# A nanobody against a Gilliamella DUF1364 protein

The starting design is a nanobody of 125 residues, modelled against a DUF1364 domain-containing protein from Gilliamella. Every structure and every effect on binding described here comes from computation, not experiment.

Target sequence: MMIKQVIYRNSKWLDAVKSIEYCVLCGCYCQTQPAHRNEGKGMGMKTDDCACAALCNQCHYQIDNGKELTREERRILLDKAIVLTIIQLARRGKIGVMKA

Starting nanobody: EVQLVESGGGLVEAGGSLRLSCVASGLPSSINEMAWFRQVPGQEREFVSHIVWLIGVSYYADSVKGRFTISRDNAKNAMYLQMNELKPDDTAVYYCAASSRFGLARGGGVLPDFWGQGTQVTVSS

Co-folded model of the target and the binder:
């Protein structure tokens, strides 16, 4: 019997991330892209859509492919960027807590 | 003890170039950005450029974009600012700075945790 797991997929969440007009790491003004958390990289699965960061192409590339970073350093930096992105989404009214 | 030591300032004619250096010691592993700020007496310190330390991605204030280049040397714990096409308006004390937070370029109350002593840059007309 398989344990049911529901990965959060929401294209509107990703659209909201793209609406952030600057990279949360370097601060450059750009069309940001959602950079998913790298857990399970290379297995054909992406993490939940809420676990992504608003990054410019350059920062996204360096996190994924930078030769100067260890795997742990990449994870820590990306996780920080995800937190910063969630804060921006909340401040902009893009996400919130639903009433019970 | 955290120390940031700037060097390379001086007097230069308009249109000239200078290269500033900042050597860091004792930086905590929590540092995420290193930056250059500048200050004219009687004014607030002005953001010039920063670099996201681990990945080497840089950002510049509009007033210096295309003329200044920030870079780093991780092995030496050093940061550099190559300043080309200098203008009299670039005259200031230049400070090296380090921050445990992101957002120095955005201005919104994010201030560096550590500052250097500053180095004077004077651009004559």
């Amino acid at each position: 019997m398989m344990i049911k797991q529901v990965i959060y997929r929401n294209s509107k969440w990703l659209d909201a991330v793209k609406s952030i007009e600057y990279c949360v790491l370097c601060g450059c003004y750009c069309q940001t892209q959602p950079a998913h958390r790298n857990e399970g990289k290379g297995m054909g699965m992406k993490t939940d859509d809420c676990a992504c960061a608003a990054l410019c192409n350059q920062c996204h590339y360096q996190i994924d492919n930078g030769k100067e970073l260890t795997r742990e350093e990449r994870r820590i930096l990306l996780d920080k960027a995800i937190v910063l992105t969630i804060i921006q989404l909340a401040r902009r009214g893009k996400i919130g807590v639903m009433k019970a | 003890e955290v120390q940031l030591v700037e060097s390379g300032g001086g007097l230069v004619e308009a249109g000239g170039s200078l290269r500033l250096s900042c050597v860091a010691s004792g930086l905590p592993s929590s540092i995420n950005e290193m930056a250059w700020f500048r200050q004219v007496p009687g004014q607030e310190r002005e953001f010039v450029s920063h670099i996201v330390w681990l990945i080497g991605v840089s950002y510049y204030a509009d007033s210096v974009k295309g003329r200044f280049t920030i870079s780093r040397d991780n092995a030496k714990n050093a940061m550099y600012l190559q300043m080309n096409e200098l203008k009299p308006d670039d005259t200031a004390v230049y400070y090296c700075a380090a921050s445990s937070r992101f957002g120095l370029a955005r201005g919104g109350g994010v201030l560096p945790d550590f500052w250097g002593q500053g180095t004077q840059v004077t651009v004559s007309s």

Numbering runs sequentially along each chain, without an antibody numbering scheme.

The nanobody sits across a target loop, Y22 to Y29, and the helices beside it. In CDR2, H50, V52, V57 and Y59 meet the loop, while I55 and V57 reach the target's C59 and Q62. In CDR3, F102 lies against three target leucines and R106 against the loop. N32 in CDR1 hydrogen-bonds to the target's K80, and framework R72 forms a salt bridge with the target's E68.

Each trial alters the best design so far, called the template.

## CDR3 and the leucine patch

Imagine a binder that differs only by F to L at position 102, where the ring rests on the target's L25, L77 and L84. How would its affinity compare? It is predicted to be lower, so the template stays. No reliable pose emerges. Leucine is hydrophobic too, but probably covers this patch less fully than a broad ring.

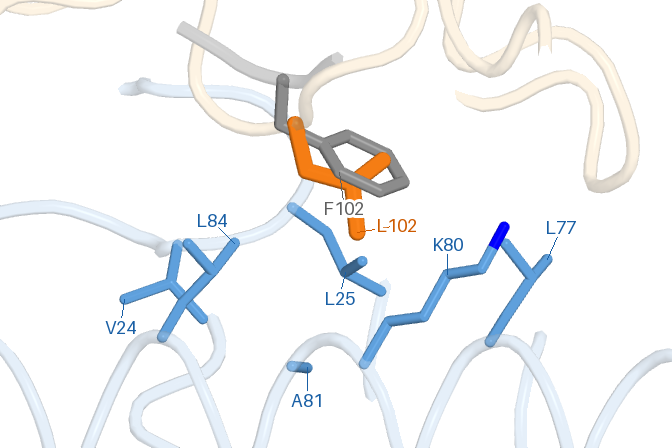
F to L at position 102 near the target's L25, L77 and L84, with the old side chain gray, the new one orange and target residues blue. Here and below, any dashes link polar atoms that lie close in one sampled model; only those that persist from model to model count as bonds in the text.

Would F to D at position 102, facing the same leucines, give a better binder? No, the prediction is a far worse one, and F102 stays. The model again cannot place the binder with confidence. Burying a carboxylate among leucines would strip away its water and offer little in return.

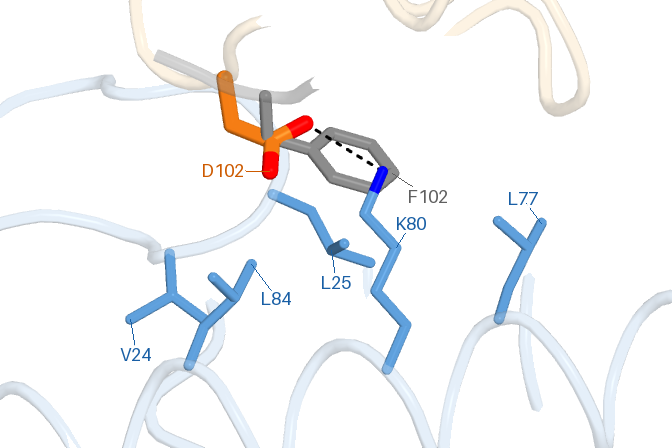
F to D at position 102, with the target's L25, L77 and L84.

## CDR2 and the cysteine-bearing surface

The binder's V57 nestles against the target's C26, Q58, C59 and Q62. Does V to I at position 57 gain or lose affinity? It loses predicted affinity and is dropped. Isoleucine touches the same four residues, and the binder's R106 adds contact with the target's Y29. The contacts do not explain the loss, though the extra carbon may crowd a snug site.

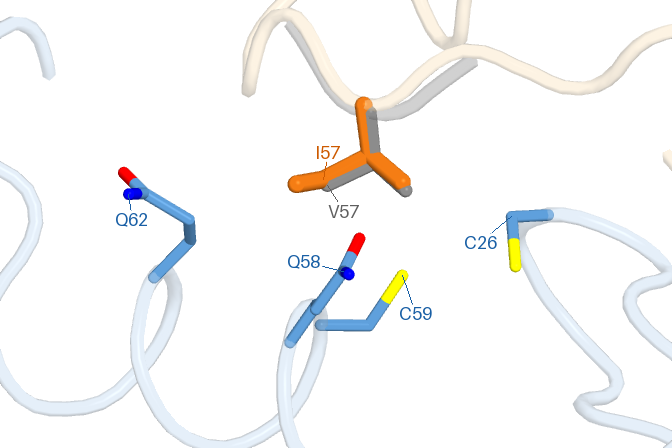
V to I at position 57, with the target's C26, Q58, C59 and Q62.

Does Y to L at position 59, where the tyrosine leans on the target's C28, improve or spoil binding? It improves predicted binding, and this design becomes the template. Leucine keeps C28 and adds the target's G27. A compact aliphatic side chain may settle closer to the loop, since glycine leaves the backbone exposed.

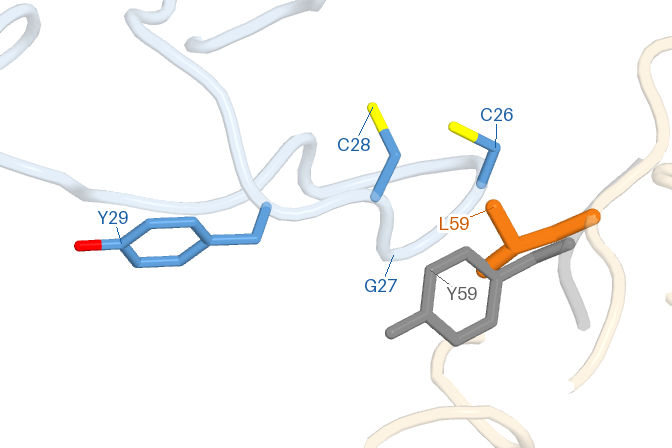
Y to L at position 59, with the target's C26 through Y29.

The binder's L54 only grazes the target's L69, E73 and L77, while V57 holds its place by C26, Q58, C59 and Q62. Is binding lower or higher after L to W at position 54 with V to Q at position 57? It is computed to be much lower, and neither mutation is kept. The pose is too uncertain to read. Tryptophan's bulk, glutamine's length and polarity, or both could be responsible.

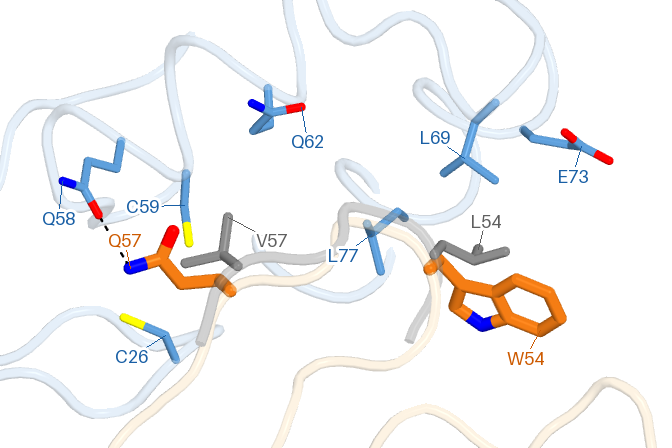
L to W at position 54 and V to Q at position 57, with the target's C26, Q62, L69, E73 and L77.

Does V to Y at position 57, at that same four-residue site, leave binding intact? No, predicted binding suffers badly, so valine remains. No convincing pose is found. Together with the isoleucine result, this suggests there is little room for anything larger than valine.

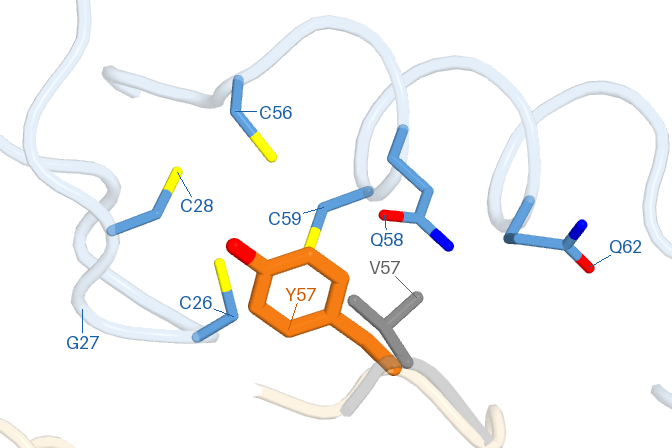
V to Y at position 57, overlaid on the template's pose, with the target's C26, Q58, C59 and Q62.

## CDR1 and the loop contacts

Picture the template with N to M at position 32, replacing an asparagine that hydrogen-bonds to the target's K80. How would affinity compare? It is predicted to be higher, and M32 joins the template. Methionine lies against K80, plausibly along the lysine's hydrocarbon stem, which may be worth more than a hydrogen bond competing with water.

Other contacts adjust as well. The binder's L54 settles onto the target's E73 and L77, I55 and F102 let go of L77, and R106 gains a hydrogen bond to the target's G27 backbone. The benefit may therefore be spread across the interface.

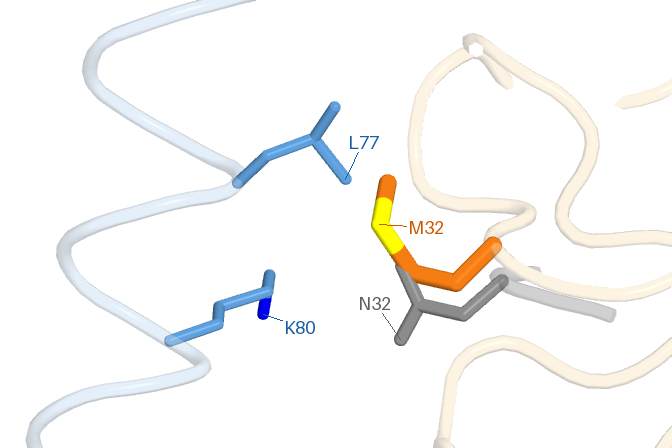
N to M at position 32, with the target's L77 and K80.

The binder's V52 presses on the target's C26. Would V to F at position 52 make a better binder? No, a far worse one is expected, and the template is unchanged. There is no trustworthy pose, but a ring probably cannot fit where valine meets the loop.

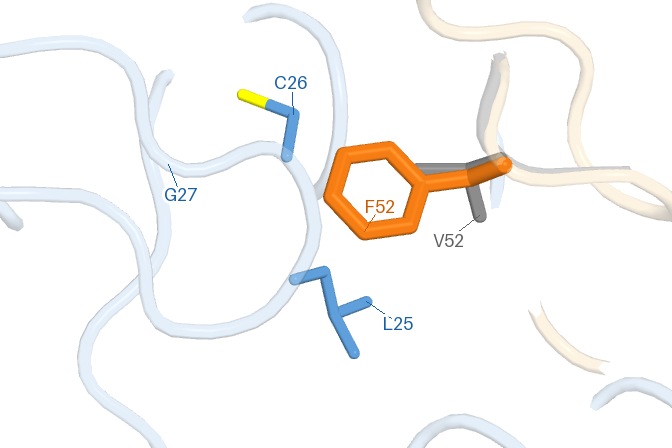
V to F at position 52, overlaid on the template's pose, with the target's L25, C26 and G27.

The binder's I55 touches the target's C59, Q62 and L69. R106 lies against the target's Y22 and Y29, and hydrogen-bonds to Y29 and the G27 backbone. Does I to Y at position 55 with R to H at position 106 gain or lose affinity? The pair loses a great deal of predicted affinity and is set aside. The model settles on no clear pose. Tyrosine may crowd its site and histidine lacks arginine's reach, but the trial cannot separate these effects.

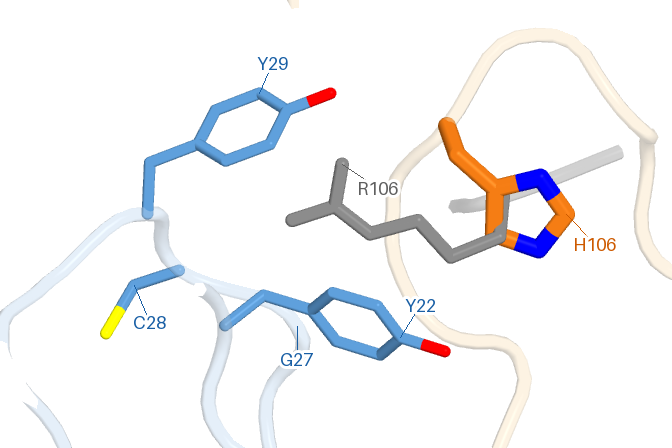
R to H at position 106, overlaid on the template's pose, with the target's Y22, G27 and Y29.

Does V to A at position 52, shortening the side chain against the target's C26, improve or spoil binding? It severely spoils modelled binding, so V52 stays. No dependable pose results. Since both a larger and a smaller residue fare badly, this position appears to need a close match in size.

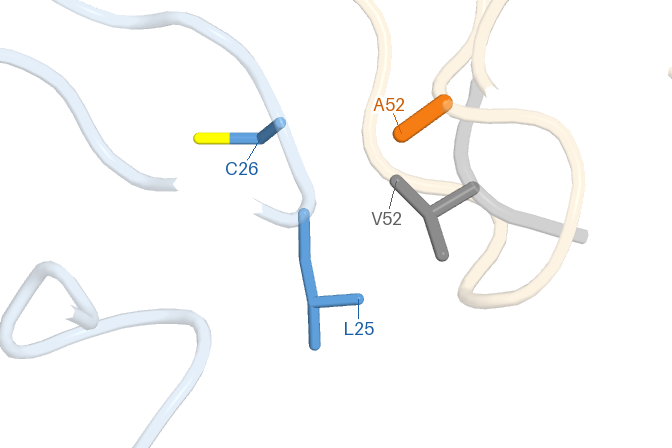
V to A at position 52, with the target's L25 and C26.

The binder's H50 touches the target's C26 and hydrogen-bonds to its backbone. Is binding lower or higher after H to A at position 50? Much lower, by prediction, and histidine is retained. The binder's placement becomes uncertain. Alanine offers neither the ring nor a side-chain hydrogen bond, and these likely help fix the binder on the loop.

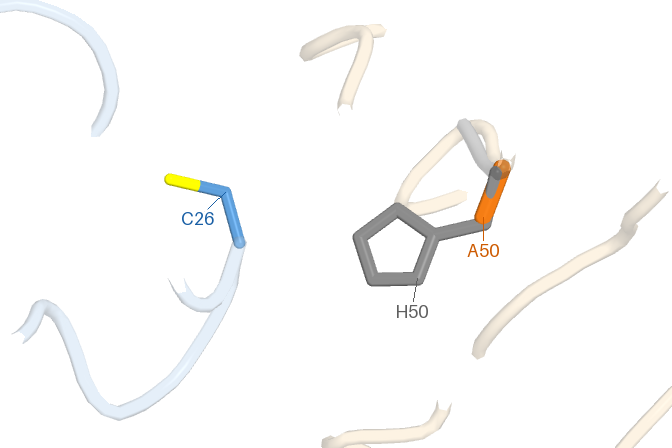
H to A at position 50, overlaid on the template's pose, with the target's C26.

Does binding survive H to L at position 50 with L to F at position 59, replacing one partner of the target's C26 and the partner of G27 and C28? No, it is predicted to be heavily impaired, and the pair is discarded. The binder adopts a different pose, with L50 making no consistent target contact and F59 lying on the target's E73, I76 and L77. Loss of the histidine's hydrogen bond would fit the alanine result, though F59 may contribute.

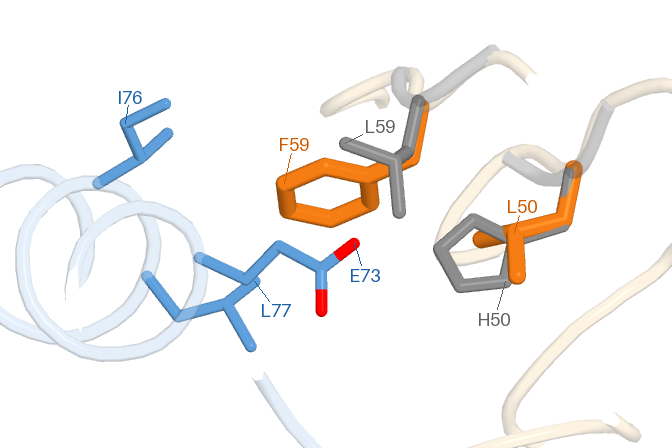
H to L at position 50 and L to F at position 59, with the template laid onto the variant's pose and the target's E73, I76 and L77 drawn.

## CDR3 and the surrounding positions

The binder's E33 just brushes the target's L25, and R101 has no lasting target contact. With E to L at position 33 and R to E at position 101, how would affinity compare? It is predicted to rise, and both mutations enter the template. L33 still only brushes L25 and E101 makes no regular contact, so the contacts do not account for the gain. Removing a charge near a leucine, or altering the loops' electrostatics, might help, but neither mutation is tested alone.

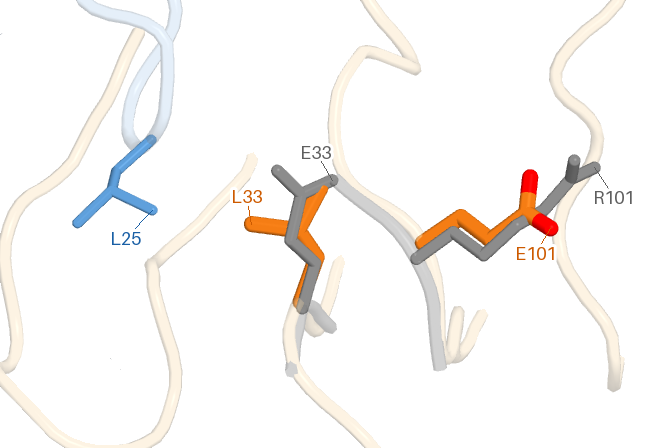
E to L at position 33 and R to E at position 101, with the target's L25.

The binder's L59 rests on the target's G27 and C28, and F102 now touches L25, K80 and L84. Would L to Y at position 59 with F to I at position 102 give a better binder? No, it is predicted to be far worse, and the template stands. Y59 keeps both loop contacts, while I102 meets the target's V24, L25 and L84 but misses K80. Both mutations may cost something, since earlier trials favor leucine over tyrosine at 59 and the ring at 102.

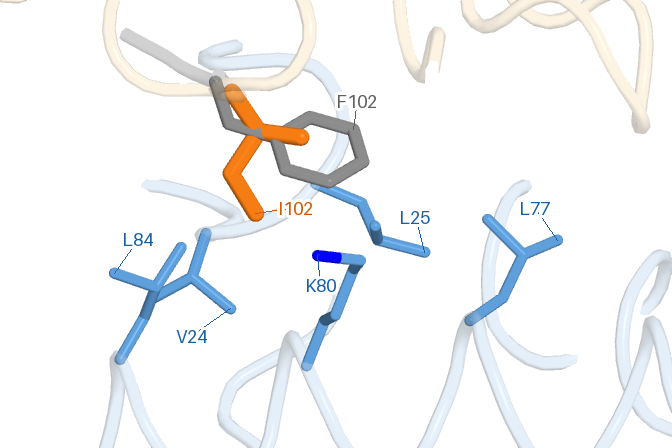
F to I at position 102, with the target's V24, L25, K80 and L84.

Does F to L at position 102 with R to S at position 106 gain or lose affinity, given that the ring touches the target's L25, K80 and L84 and the arginine now touches only Y22? It loses predicted affinity, and both are dropped. L102 keeps the two leucines but not K80, and S106 has no stable contact. The binder's M32 gains the target's L77 and R72 pairs with E68, apparently without making up for the shorter side chains.

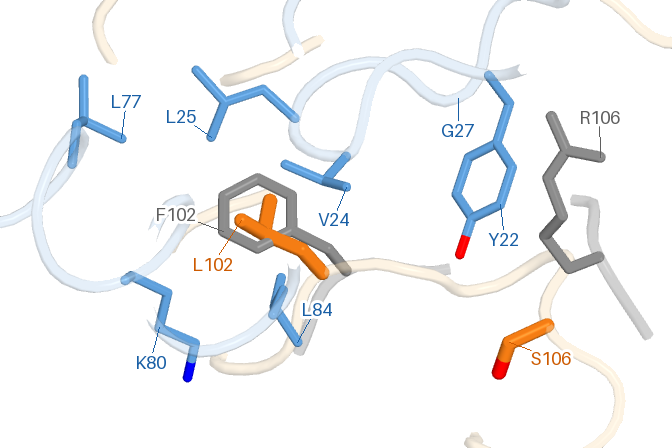
F to L at position 102 and R to S at position 106, with the target's Y22, L25, K80 and L84.

Does L to W at position 54 with F to D at position 102 improve or spoil binding? The leucine lies on the target's E73 and L77, and the ring on L25, K80 and L84. Predicted binding falls sharply, so the template is kept.

The pose shifts, with W54 skimming the target's E68 and L69 and D102 holding no persistent contact. The binder's M32, V57 and L59 lose K80, C26 and G27 respectively. In exchange, R72 pairs with the target's E68, and the binder's A105 backbone hydrogen-bonds to Q88 and R91. Aspartate alone is very costly in the earlier trial, so tryptophan's share is unclear.

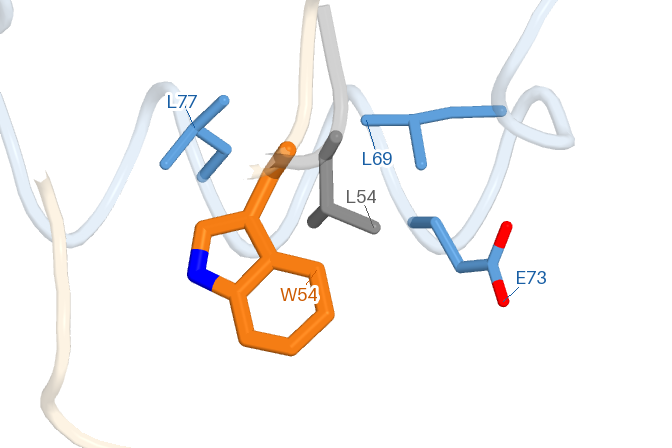
L to W at position 54, with the target's L69, E73 and L77.

Is binding lower or higher after L to F at position 54 with R to L at position 106, replacing the partners of the target's E73 and L77 and of its Y22? It is computed to be lower, and neither is adopted. F54 keeps E73 but trades L77 for L69, L106 still touches Y22, and the binder's R72 forms its salt bridge with E68. Losing L77 or arginine's polar tip could explain the decline.

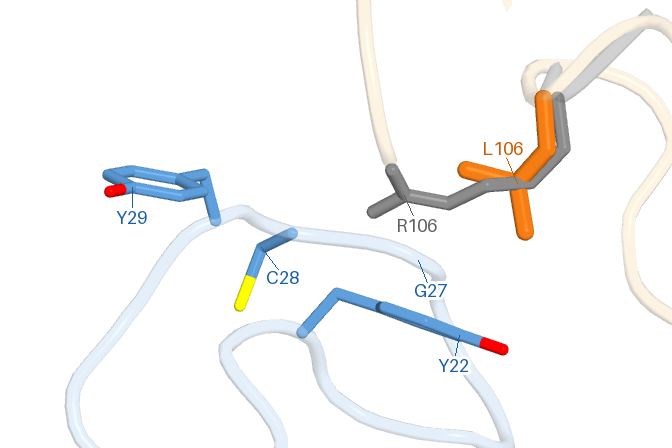
R to L at position 106, with the target's Y22, G27, C28 and Y29.

## What this target wants

The best design carries Y to L at position 59, N to M at position 32, E to L at position 33 and R to E at position 101. It is predicted to bind far better than the start, with a confidently modelled interface.

Final nanobody: EVQLVESGGGLVEAGGSLRLSCVASGLPSSIMLMAWFRQVPGQEREFVSHIVWLIGVSLYADSVKGRFTISRDNAKNAMYLQMNELKPDDTAVYYCAASSEFGLARGGGVLPDFWGQGTQVTVSS

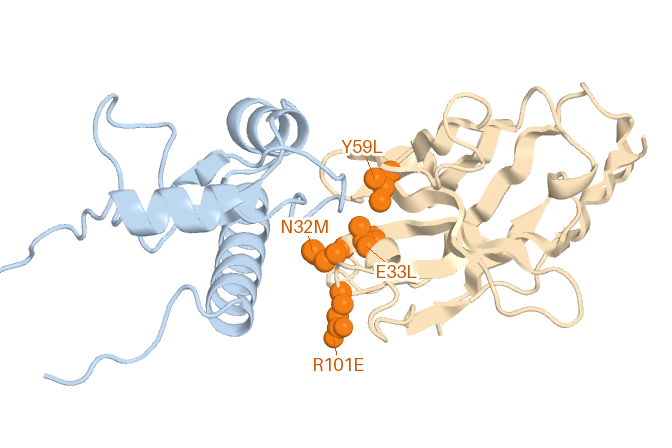
The whole final complex, with the target pale blue, the binder pale orange and side chains that differ from the start as orange spheres.

The predictions favor a closely fitted CDR2 around the target's C26: histidine at 50 to hydrogen-bond to its backbone, valines at 52 and 57, and leucine at 59 over G27 and C28. They also favor phenylalanine at 102 against the target's L25, K80 and L84, and methionine at 32 along K80.

L33 and E101 are supported only as a pair. L54 on the target's E73 and L77, I55 on C59, Q62 and L69, and R106 on Y22 are reasonable to keep, although none is mutated alone.

The predictions argue against enlarging 57, resizing 52, removing the histidine at 50, or putting an aliphatic or acidic residue at 102. Overall, they favor well-fitted nonpolar side chains around one backbone hydrogen bond, with little tolerance for extra bulk in CDR2.